The target is the LpdD-like chaperone-like domain-containing protein from Desulfovibrionaceae.

Target sequence: MIRIEKTTARFTLIMTIERMGKDFNVSFYGGDEPHIGAVALAVPHAGLSDHAKVDSSVSLLTVCGHKEDELARKISYALATTFNCTVSVACGIHLDSATPQEIKDVLEAADELLAQVVRELS

Starting binder sequence: RNYGFYSDEELVGREEIDVEDEELIERLLELAEEIRQRNPVYRFLRDGISTYYFYYEDGGEDRALVFEIDEDGNILNVYIYRVR

This is the structural model for those sequences.
Amino acid sequence: MIRIEKTTARFTLIMTIERMGKDFNVSFYGGDEPHIGAVALAVPHAGLSDHAKVDSSVSLLTVCGHKEDELARKISYALATTFNCTVSVACGIHLDSATPQEIKDVLEAADELLAQVVRELS
Amino acid sequence: RNYGFYSDEELVGREEIDVEDEELIERLLELAEEIRQRNPVYRFLRDGISTYYFYYEDGGEDRALVFEIDEDGNILNVYIYRVR
């Protein structure tokens, strides 16, 4: 299991990766009230125009949030496509009375954590 | 300055701190707390060992203060790097 965190004055975001054979089970959560707002499953397949290229199809289950939907989809797709394996992502981040800048900071932190996870798994 | 995770090529000049030097370790923990108040802190956990990264500027040079800590909270290693 790998766990990676970023802690600012406003929030902590946590990404965990557990291997399930060659596949990944991922959680991404934090803020004032961590929870599950979306779950995504990305399944890799050969690309339609270039069969040597990996693409992925994502199924998404939503509980409440738009940003969590996008984050769960983005993370699952990126990992499945990069590593040619099945990836599940459960995502839940909440900031009380979040400002637009705080939302932007969360999205930037998510990109940063995802990029580092890709490096760690490579 | 936006700090983040850095590669092995970006964290250079590793200086190993004697973890048995209790006075120095205490001062470095105080520095880490000061850094935490103004900069993001990054943690990587694998196999029961946490690596904490505290980034700061010293004399115009960016540095990383790094603690390796086990599940029981024991400090296993402390390093200071320069950031390139």
């Amino acid at each position: 299991m790998i766990r990676i965190e970023k802690t600012t004055a406003r929030f902590t975001l946590i990404m965990t990766i557990e291997r399930m054979g060659k596949d990944f089970n991922v959680s991404f959560y934090g803020g004032d009230e961590p929870h599950i707002g979306a779950v995504a499953l990305a399944v890799p397949h050969a690309g339609l125009s270039d069969h040597a290229k990996v693409d992925s199809s994502v199924s998404l289950l939503t509980v409440c949030g738009h940003k969590e939907d996008e984050l769960a989809r983005k993370i699952s797709y990126a990992l499945a496509t990069t590593f040619n394996c099945t990836v599940s992502v459960a995502c839940g981040i909440h900031l009380d009375s979040a400002t637009p800048q705080e939302i932007k900071d969360v999205l930037e932190a998510a990109d940063e954590l995802l990029a580092q996870v890709v490096r760690e798994l490579s | 300055r936006n700090y983040g995770f850095y590669s092995d090529e970006e964290l250079v000049g590793r200086e190993e701190i004697d973890v048995e030097d209790e006075e120095l370790i205490e001062r470095l923990l105080e520095l880490a707390e000061e850094i935490r108040q103004r900069n993001p802190v990054y943690r990587f956990l694998r196999d029961g060992i946490s690596t904490y990264y505290f980034y700061y500027e010293d004399g115009g040079e960016d540095r990383a203060l790094v603690f390796e800590i086990d599940e029981d909270g024991n400090i296993l290693n402390v390093y200071i790097y320069r950031v390139r």

All structures and binding effects described here are predicted by computer, not measured in a lab.

Q: What does F44I, in the binder's second strand, do to the starting design?

A: Predicted affinity increases, and this variant becomes the reference, the design that subsequent mutations are made in and compared with. Phe44 lies against the target's Ile2 and Glu120. Ile44 keeps Glu120 but trades Ile2 for Ile4 and Gln116, bridging the target's strand and helix. The binder's Arg46 also gains a salt bridge to target Glu120. A compact, branched hydrophobic side chain may simply fit here better than a ring.

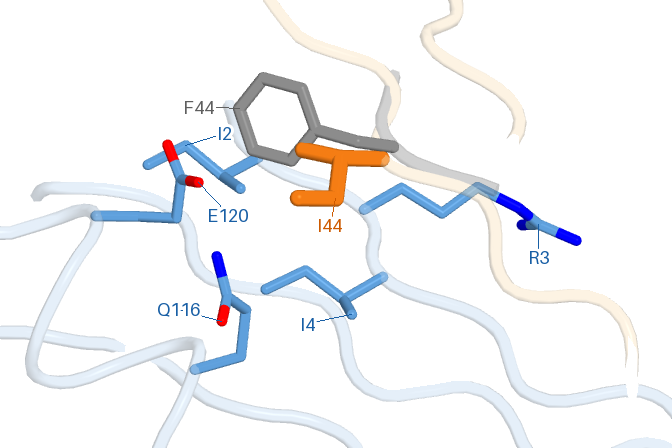
F44I with target Ile2, Arg3, Ile4, Gln116 and Glu120, showing the old side chain in gray, the new one in orange and target residues in blue. In every panel, a dashed line is a polar contact in that particular model; the text goes by what most predictions agree on, which may be fewer bonds.

Q: How do V41E and R46K fare on the same strand?

A: The variant ranks far worse. Glu41 keeps the backbone hydrogen bond to target Thr7, and Lys46, like the arginine, touches target Ile2 and pairs with Glu120. However, the binder shifts position, and its Tyr42 stops packing against target Glu112. The preserved contacts at the mutated sites don't reveal which change is responsible.

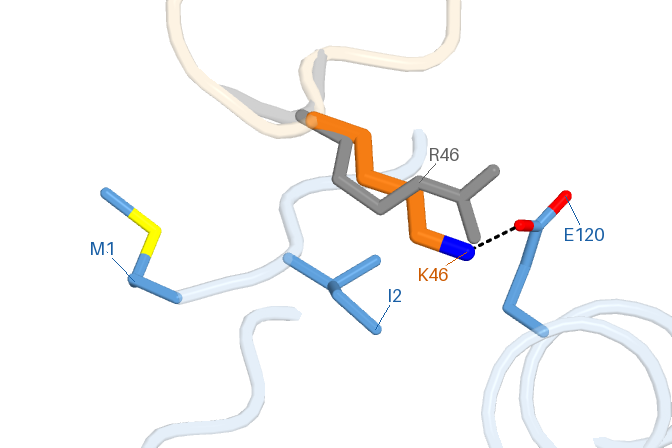
R46K beside target Met1, Ile2 and Glu120.

Q: What about F5M in a binder loop, together with L45E in the strand?

A: Predicted affinity is essentially unchanged, so the reference stays. Phe5 reaches the target's Ile4, Leu113 and Gln116, while Met5 reaches only Gln116. Glu45 gives up leucine's packing against target Arg3 but retains the backbone hydrogen bond to it. Either these losses cost little here, or the two mutations offset each other.

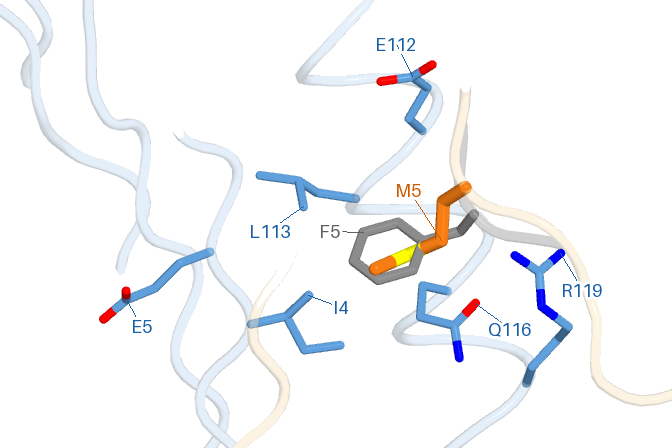
F5M among target Ile4, Glu5, Glu112, Leu113, Gln116 and Arg119.

Q: What happens with R43H and R46P?

A: The result is a much poorer predicted binder, which cannot be placed reliably on the target. In the reference, Arg43 forms a salt bridge with target Glu5, and Arg46 forms one with target Glu120. Histidine is mostly neutral, while proline has no charge and tends to disrupt strands, so either mutation could be damaging.

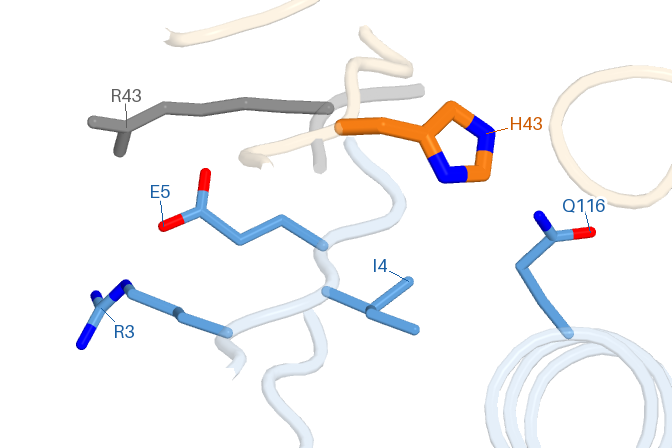
R43H overlaid on the reference pose, with target Arg3, Ile4, Glu5 and Gln116.

Q: Where does the pair I44E and D47P rank?

A: Far worse than the reference, with no dependable binding position. Asp47, in a loop, only grazes target Met1, whereas Ile44 nestles against the target's Ile4, Gln116 and Glu120. Putting a negative charge between a hydrophobic residue and another glutamate is a plausible cause, though the proline could also distort the loop.

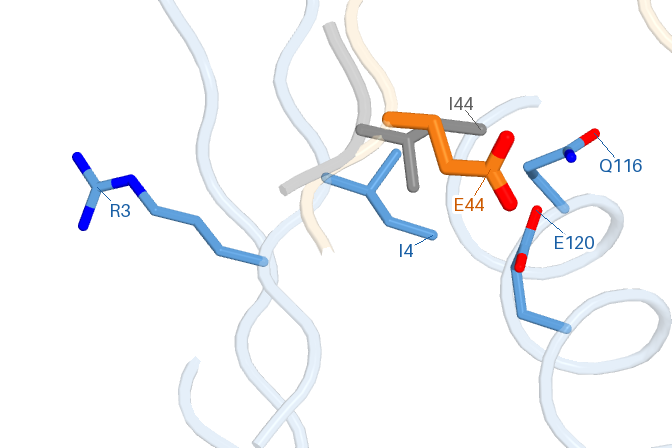
I44E superimposed on the reference pose, near target Arg3, Ile4, Gln116 and Glu120.

Q: What comes of mutating two loop neighbors, F5T and Y6W?

A: The variant ranks about the same and is not adopted. Thr5 merely brushes target Glu112. But Trp6, replacing a tyrosine with no consistent contact, takes over Phe5's patch of target Ile4, Leu113 and Gln116, and the binder's Ser7 picks up target Glu112. One aromatic ring appears able to stand in for the other.

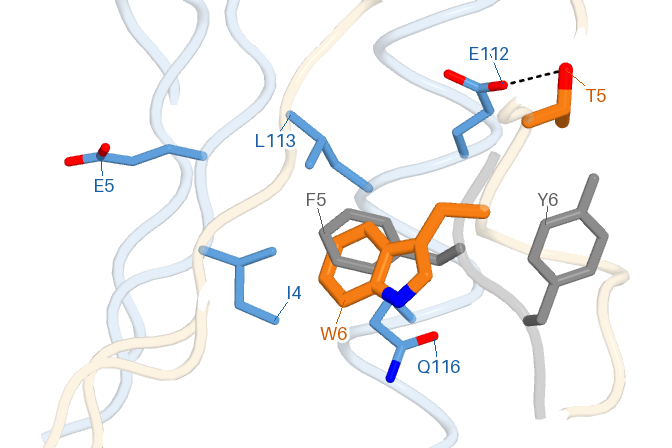
F5T and Y6W with target Ile4, Glu5, Glu112, Leu113 and Gln116, the old binder overlaid on the new pose.

Q: How does the design respond to Y3R and P40A, both in loops?

A: It becomes a better predicted binder, and both mutations enter the reference. The contacts don't explain why. Binder position 3 only skims target Glu112 with either side chain. Ala40 keeps proline's contact with target Lys6 but drops Thr8, and the binder's Phe5 loses touch with target Leu113.

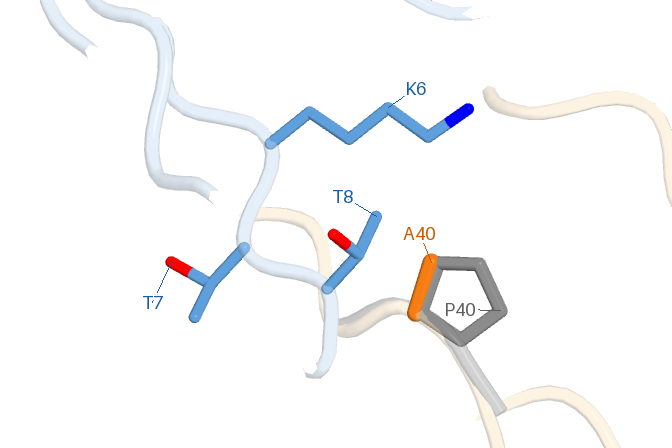
P40A next to target Lys6, Thr7 and Thr8.

Q: What if R3Y restores the tyrosine while G4T changes its neighbor?

A: This variant ranks better and takes over as the reference, now carrying G4T, P40A and F44I. Tyr3, like the arginine it replaces, hardly meets target Glu112. Gly4 hydrogen-bonds to that glutamate through its backbone, whereas Thr4 offers it a side-chain hydroxyl and may also steady the loop. That makes G4T a plausible contributor, although no variant tests it alone.

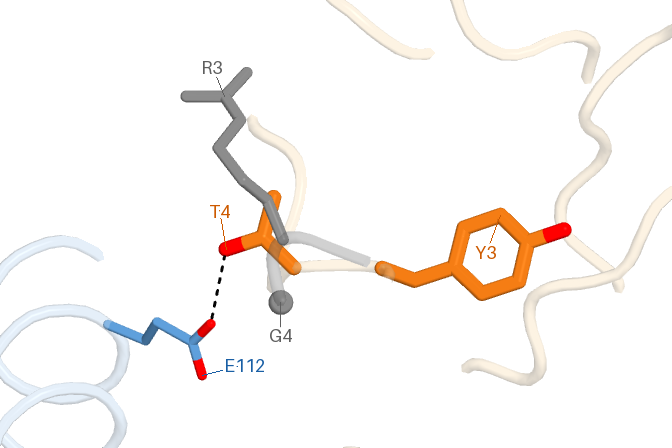
G4T and R3Y with target Glu112.

Q: What is the effect of I44E combined with R46F?

A: Predicted affinity decreases sharply, and the binder's placement becomes uncertain. The variant removes both the hydrophobic Ile44 and Arg46, which lies against target Ile2 and holds target Glu120 by a salt bridge and a hydrogen bond to its backbone. Both Glu44 variants fare badly, suggesting that an acid is unwelcome there, but each carries a second mutation.

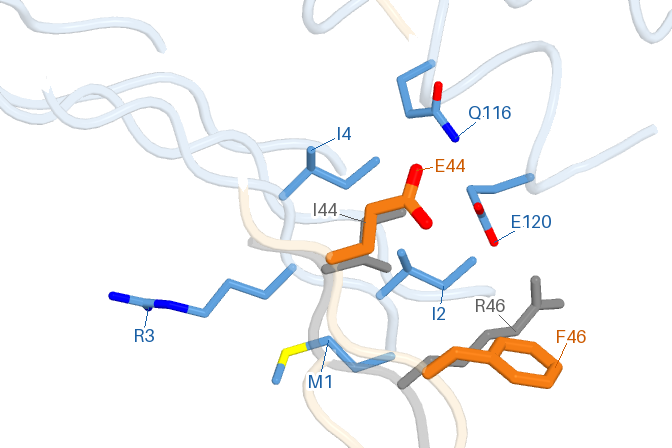
I44E and R46F placed on the reference pose, with target Met1, Ile2, Arg3, Ile4, Gln116 and Glu120.

Q: How does F5M do alongside A40P?

A: The pair ranks worse. In the current reference, Phe5 again covers target Ile4, Leu113 and Gln116, and its backbone hydrogen-bonds to target Arg119. Met5 keeps all of these except Leu113. Pro40 touches target Lys6, as alanine does, and adds Thr8. Thinner coverage of the hydrophobic patch could be the cost, but this variant cannot separate the two mutations.

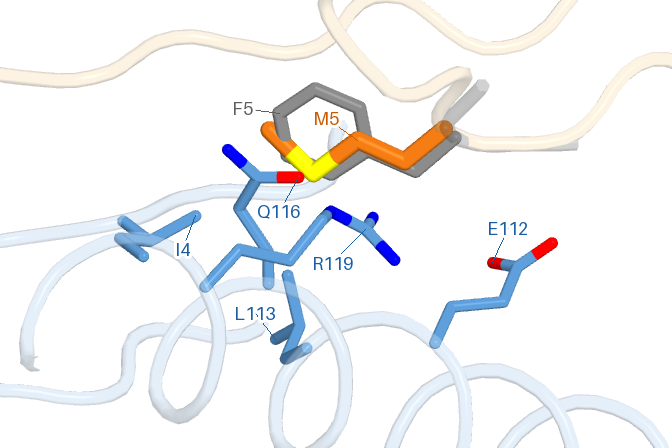
F5M with target Ile4, Glu112, Leu113, Gln116 and Arg119.

Q: And Y3A with I44T?

A: This is a far poorer predicted binder. Threonine is branched like isoleucine but smaller and polar, and it makes only glancing contact with the target's Arg3, Ile4, Gln116 and Glu120. Ala3 has no lasting contact, and the binder's Thr4 loses its hydrogen bond to target Glu112. Position 44 probably needs more nonpolar bulk, though the loop may share the blame.

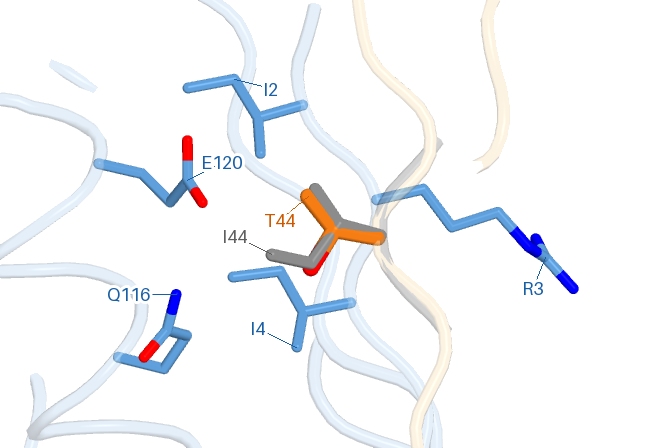
I44T near target Ile2, Arg3, Ile4, Gln116 and Glu120.

Q: What follows when F5I and Y42L replace two aromatic rings?

A: Predicted affinity decreases steeply. Tyr42, in the strand, both packs against and hydrogen-bonds to target Lys6 and Glu112, while Leu42 only grazes target Ile4, Glu5, Leu113 and Gln116. Ile5 leaves phenylalanine's patch for target Lys6 and Glu112. Nearby, the binder's Tyr3 gains a backbone hydrogen bond to target Lys6, and its Thr4 loses the bond to target Glu112. Hydrophobicity alone seems not to replace the shape and bonding of this pair.

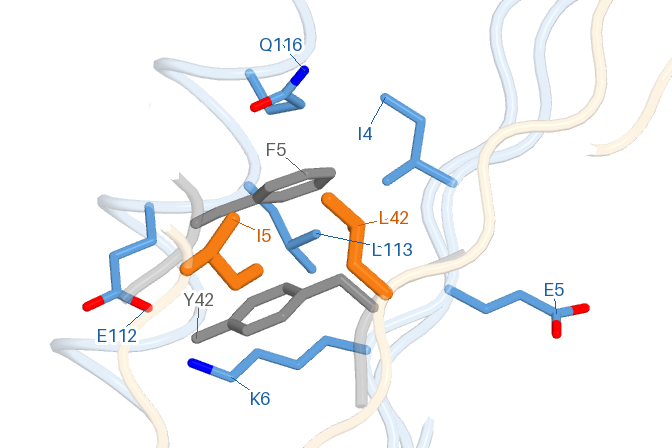
F5I and Y42L among target Ile4, Glu5, Lys6, Glu112, Leu113 and Gln116.

Q: How does a variant with F5N and L45V compare?

A: It ranks much worse. Val45 preserves leucine's packing and backbone hydrogen bond with target Arg3. Asn5 keeps the backbone bond to target Arg119 and hydrogen-bonds to Gln116, but the ring's packing against target Ile4, Leu113 and Gln116 is gone. The contacts point toward position 5, where a polar side chain now has no Trp6 to cover for it, though L45V may contribute.

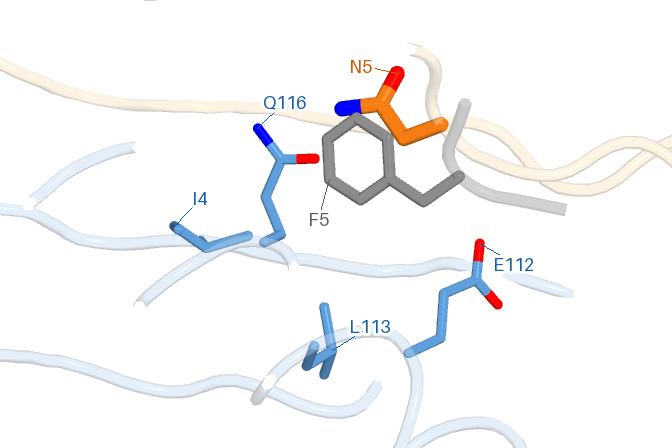
F5N beside target Ile4, Glu112, Leu113 and Gln116.

Q: What does F5M do by itself?

A: It makes a poorer predicted binder. Met5 still meets target Ile4 and Gln116 but loses Leu113 and the backbone hydrogen bond to Arg119. A flat ring probably fills this surface better than a flexible chain. The same mutation makes little difference when paired with L45E in an earlier reference, so its cost appears to depend on the surrounding sequence.

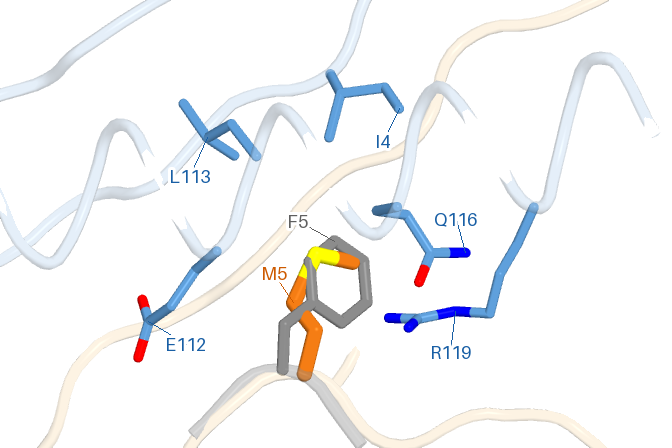
F5M alone, with target Ile4, Glu112, Leu113, Gln116 and Arg119.

Q: Back on the strand, what is the effect of R43V?

A: Predicted affinity decreases by a wide margin. Val43 retains the backbone hydrogen bond to target Glu5 but loses arginine's packing and salt bridge with it, and the binder's Tyr42 no longer rests against target Glu112. Arg43 sits near the like-charged target Arg3, yet its grip on Glu5 apparently outweighs any repulsion.

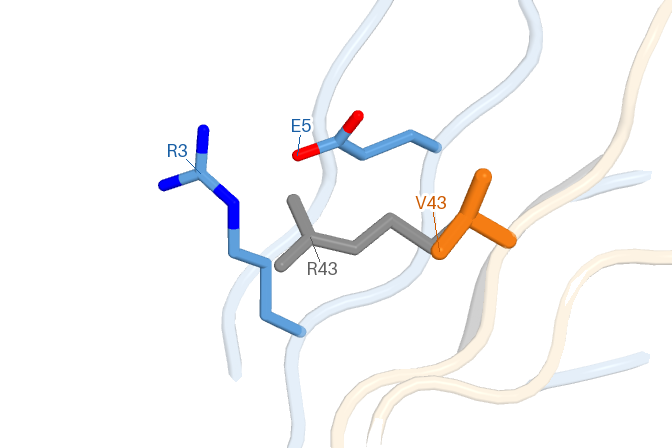
R43V with target Arg3 and Glu5.

Q: What about R43N at the same position?

A: It ranks worse than the reference, though the drop is smaller than with valine. Asn43 likewise keeps only the backbone bond to target Glu5, but this time the binder's Tyr42 holds its contacts. A polar side chain may suit these charged surroundings better than a nonpolar one, without making up for the salt bridge.

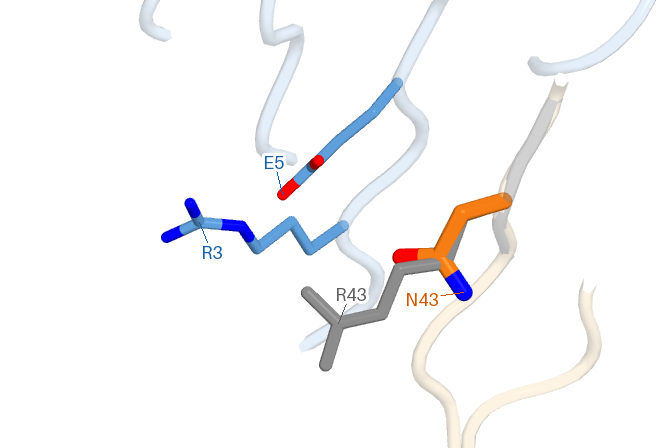
R43N next to target Arg3 and Glu5.

Q: Where do I44L and L45S leave the design?

A: Predicted affinity holds about level, and the reference is kept. Leu44 stays against target Ile4 and Glu120 while letting go of Gln116. Ser45 loses the packing against target Arg3 but maintains the backbone bond. Leucine seems a fair substitute for isoleucine, and position 45 appears to work mostly through its backbone.

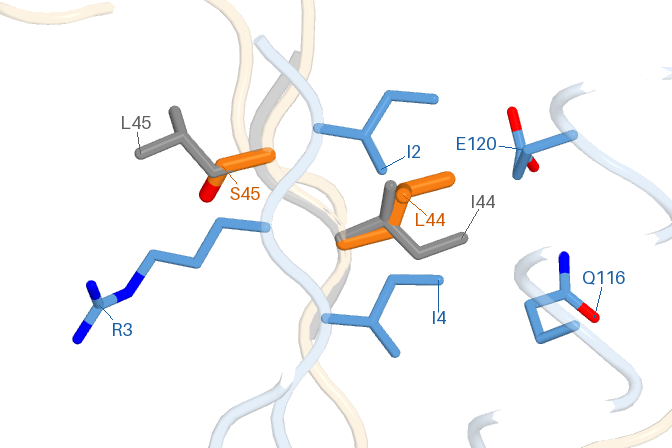
I44L and L45S with target Ile2, Arg3, Ile4, Gln116 and Glu120.

Q: How does N39Y fare, in the loop before the strand?

A: It is neither a better nor a poorer predicted binder, and is not carried forward. Asparagine and tyrosine alike only brush target Thr7, so the larger side chain seems to find nothing more to hold.

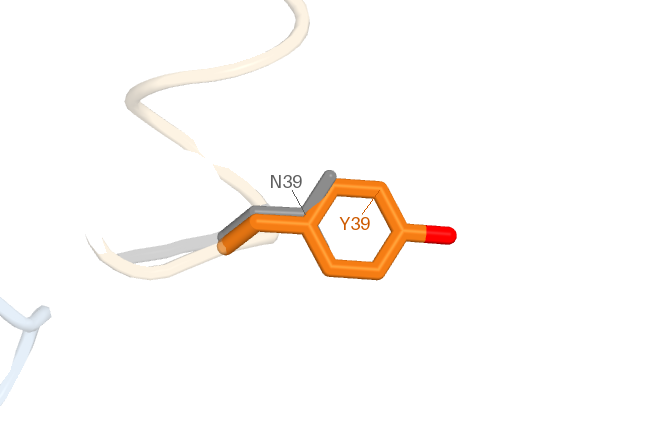
N39Y, with no target residue close enough to be drawn.

The best design overall carries G4T, P40A and F44I, and it ranks far better than the start, with a confidently predicted interface.

Final binder sequence: RNYTFYSDEELVGREEIDVEDEELIERLLELAEEIRQRNAVYRILRDGISTYYFYYEDGGEDRALVFEIDEDGNILNVYIYRVR

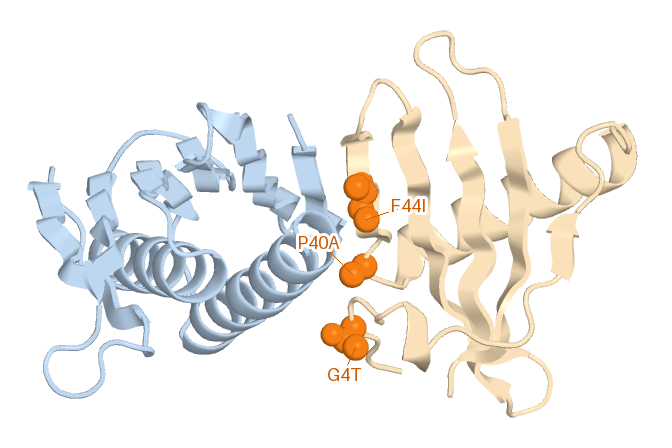
The final complex, with the target in pale blue, the binder in pale orange and side chains that differ from the start as orange spheres.

The predictions favor a binder strand that pairs with the target's own, through backbone hydrogen bonds from binder positions 41, 43 and 45 to target Thr7, Glu5 and Arg3. Along it, they favor tyrosine at 42 for target Lys6 and Glu112, arginine at 43 for target Glu5, isoleucine or leucine at 44 against target Ile4, and arginine at 46 for target Glu120. Single mutations support Arg43 and Ile44, while the other preferences rest on paired changes. In the loop, they favor an aromatic ring over target Ile4, Leu113 and Gln116, from Phe5 or possibly Trp6, and perhaps a hydroxyl at 4 for target Glu112. Binder positions 39 and 45 look more tolerant.

The predictions argue against removing the positive charge at 43, putting a polar or acidic side chain at 44, or leaving the hydrophobic patch uncovered. Proline in the strand also calls for caution, as does the pair V41E and R46K, which ranks far worse even with its own contacts intact.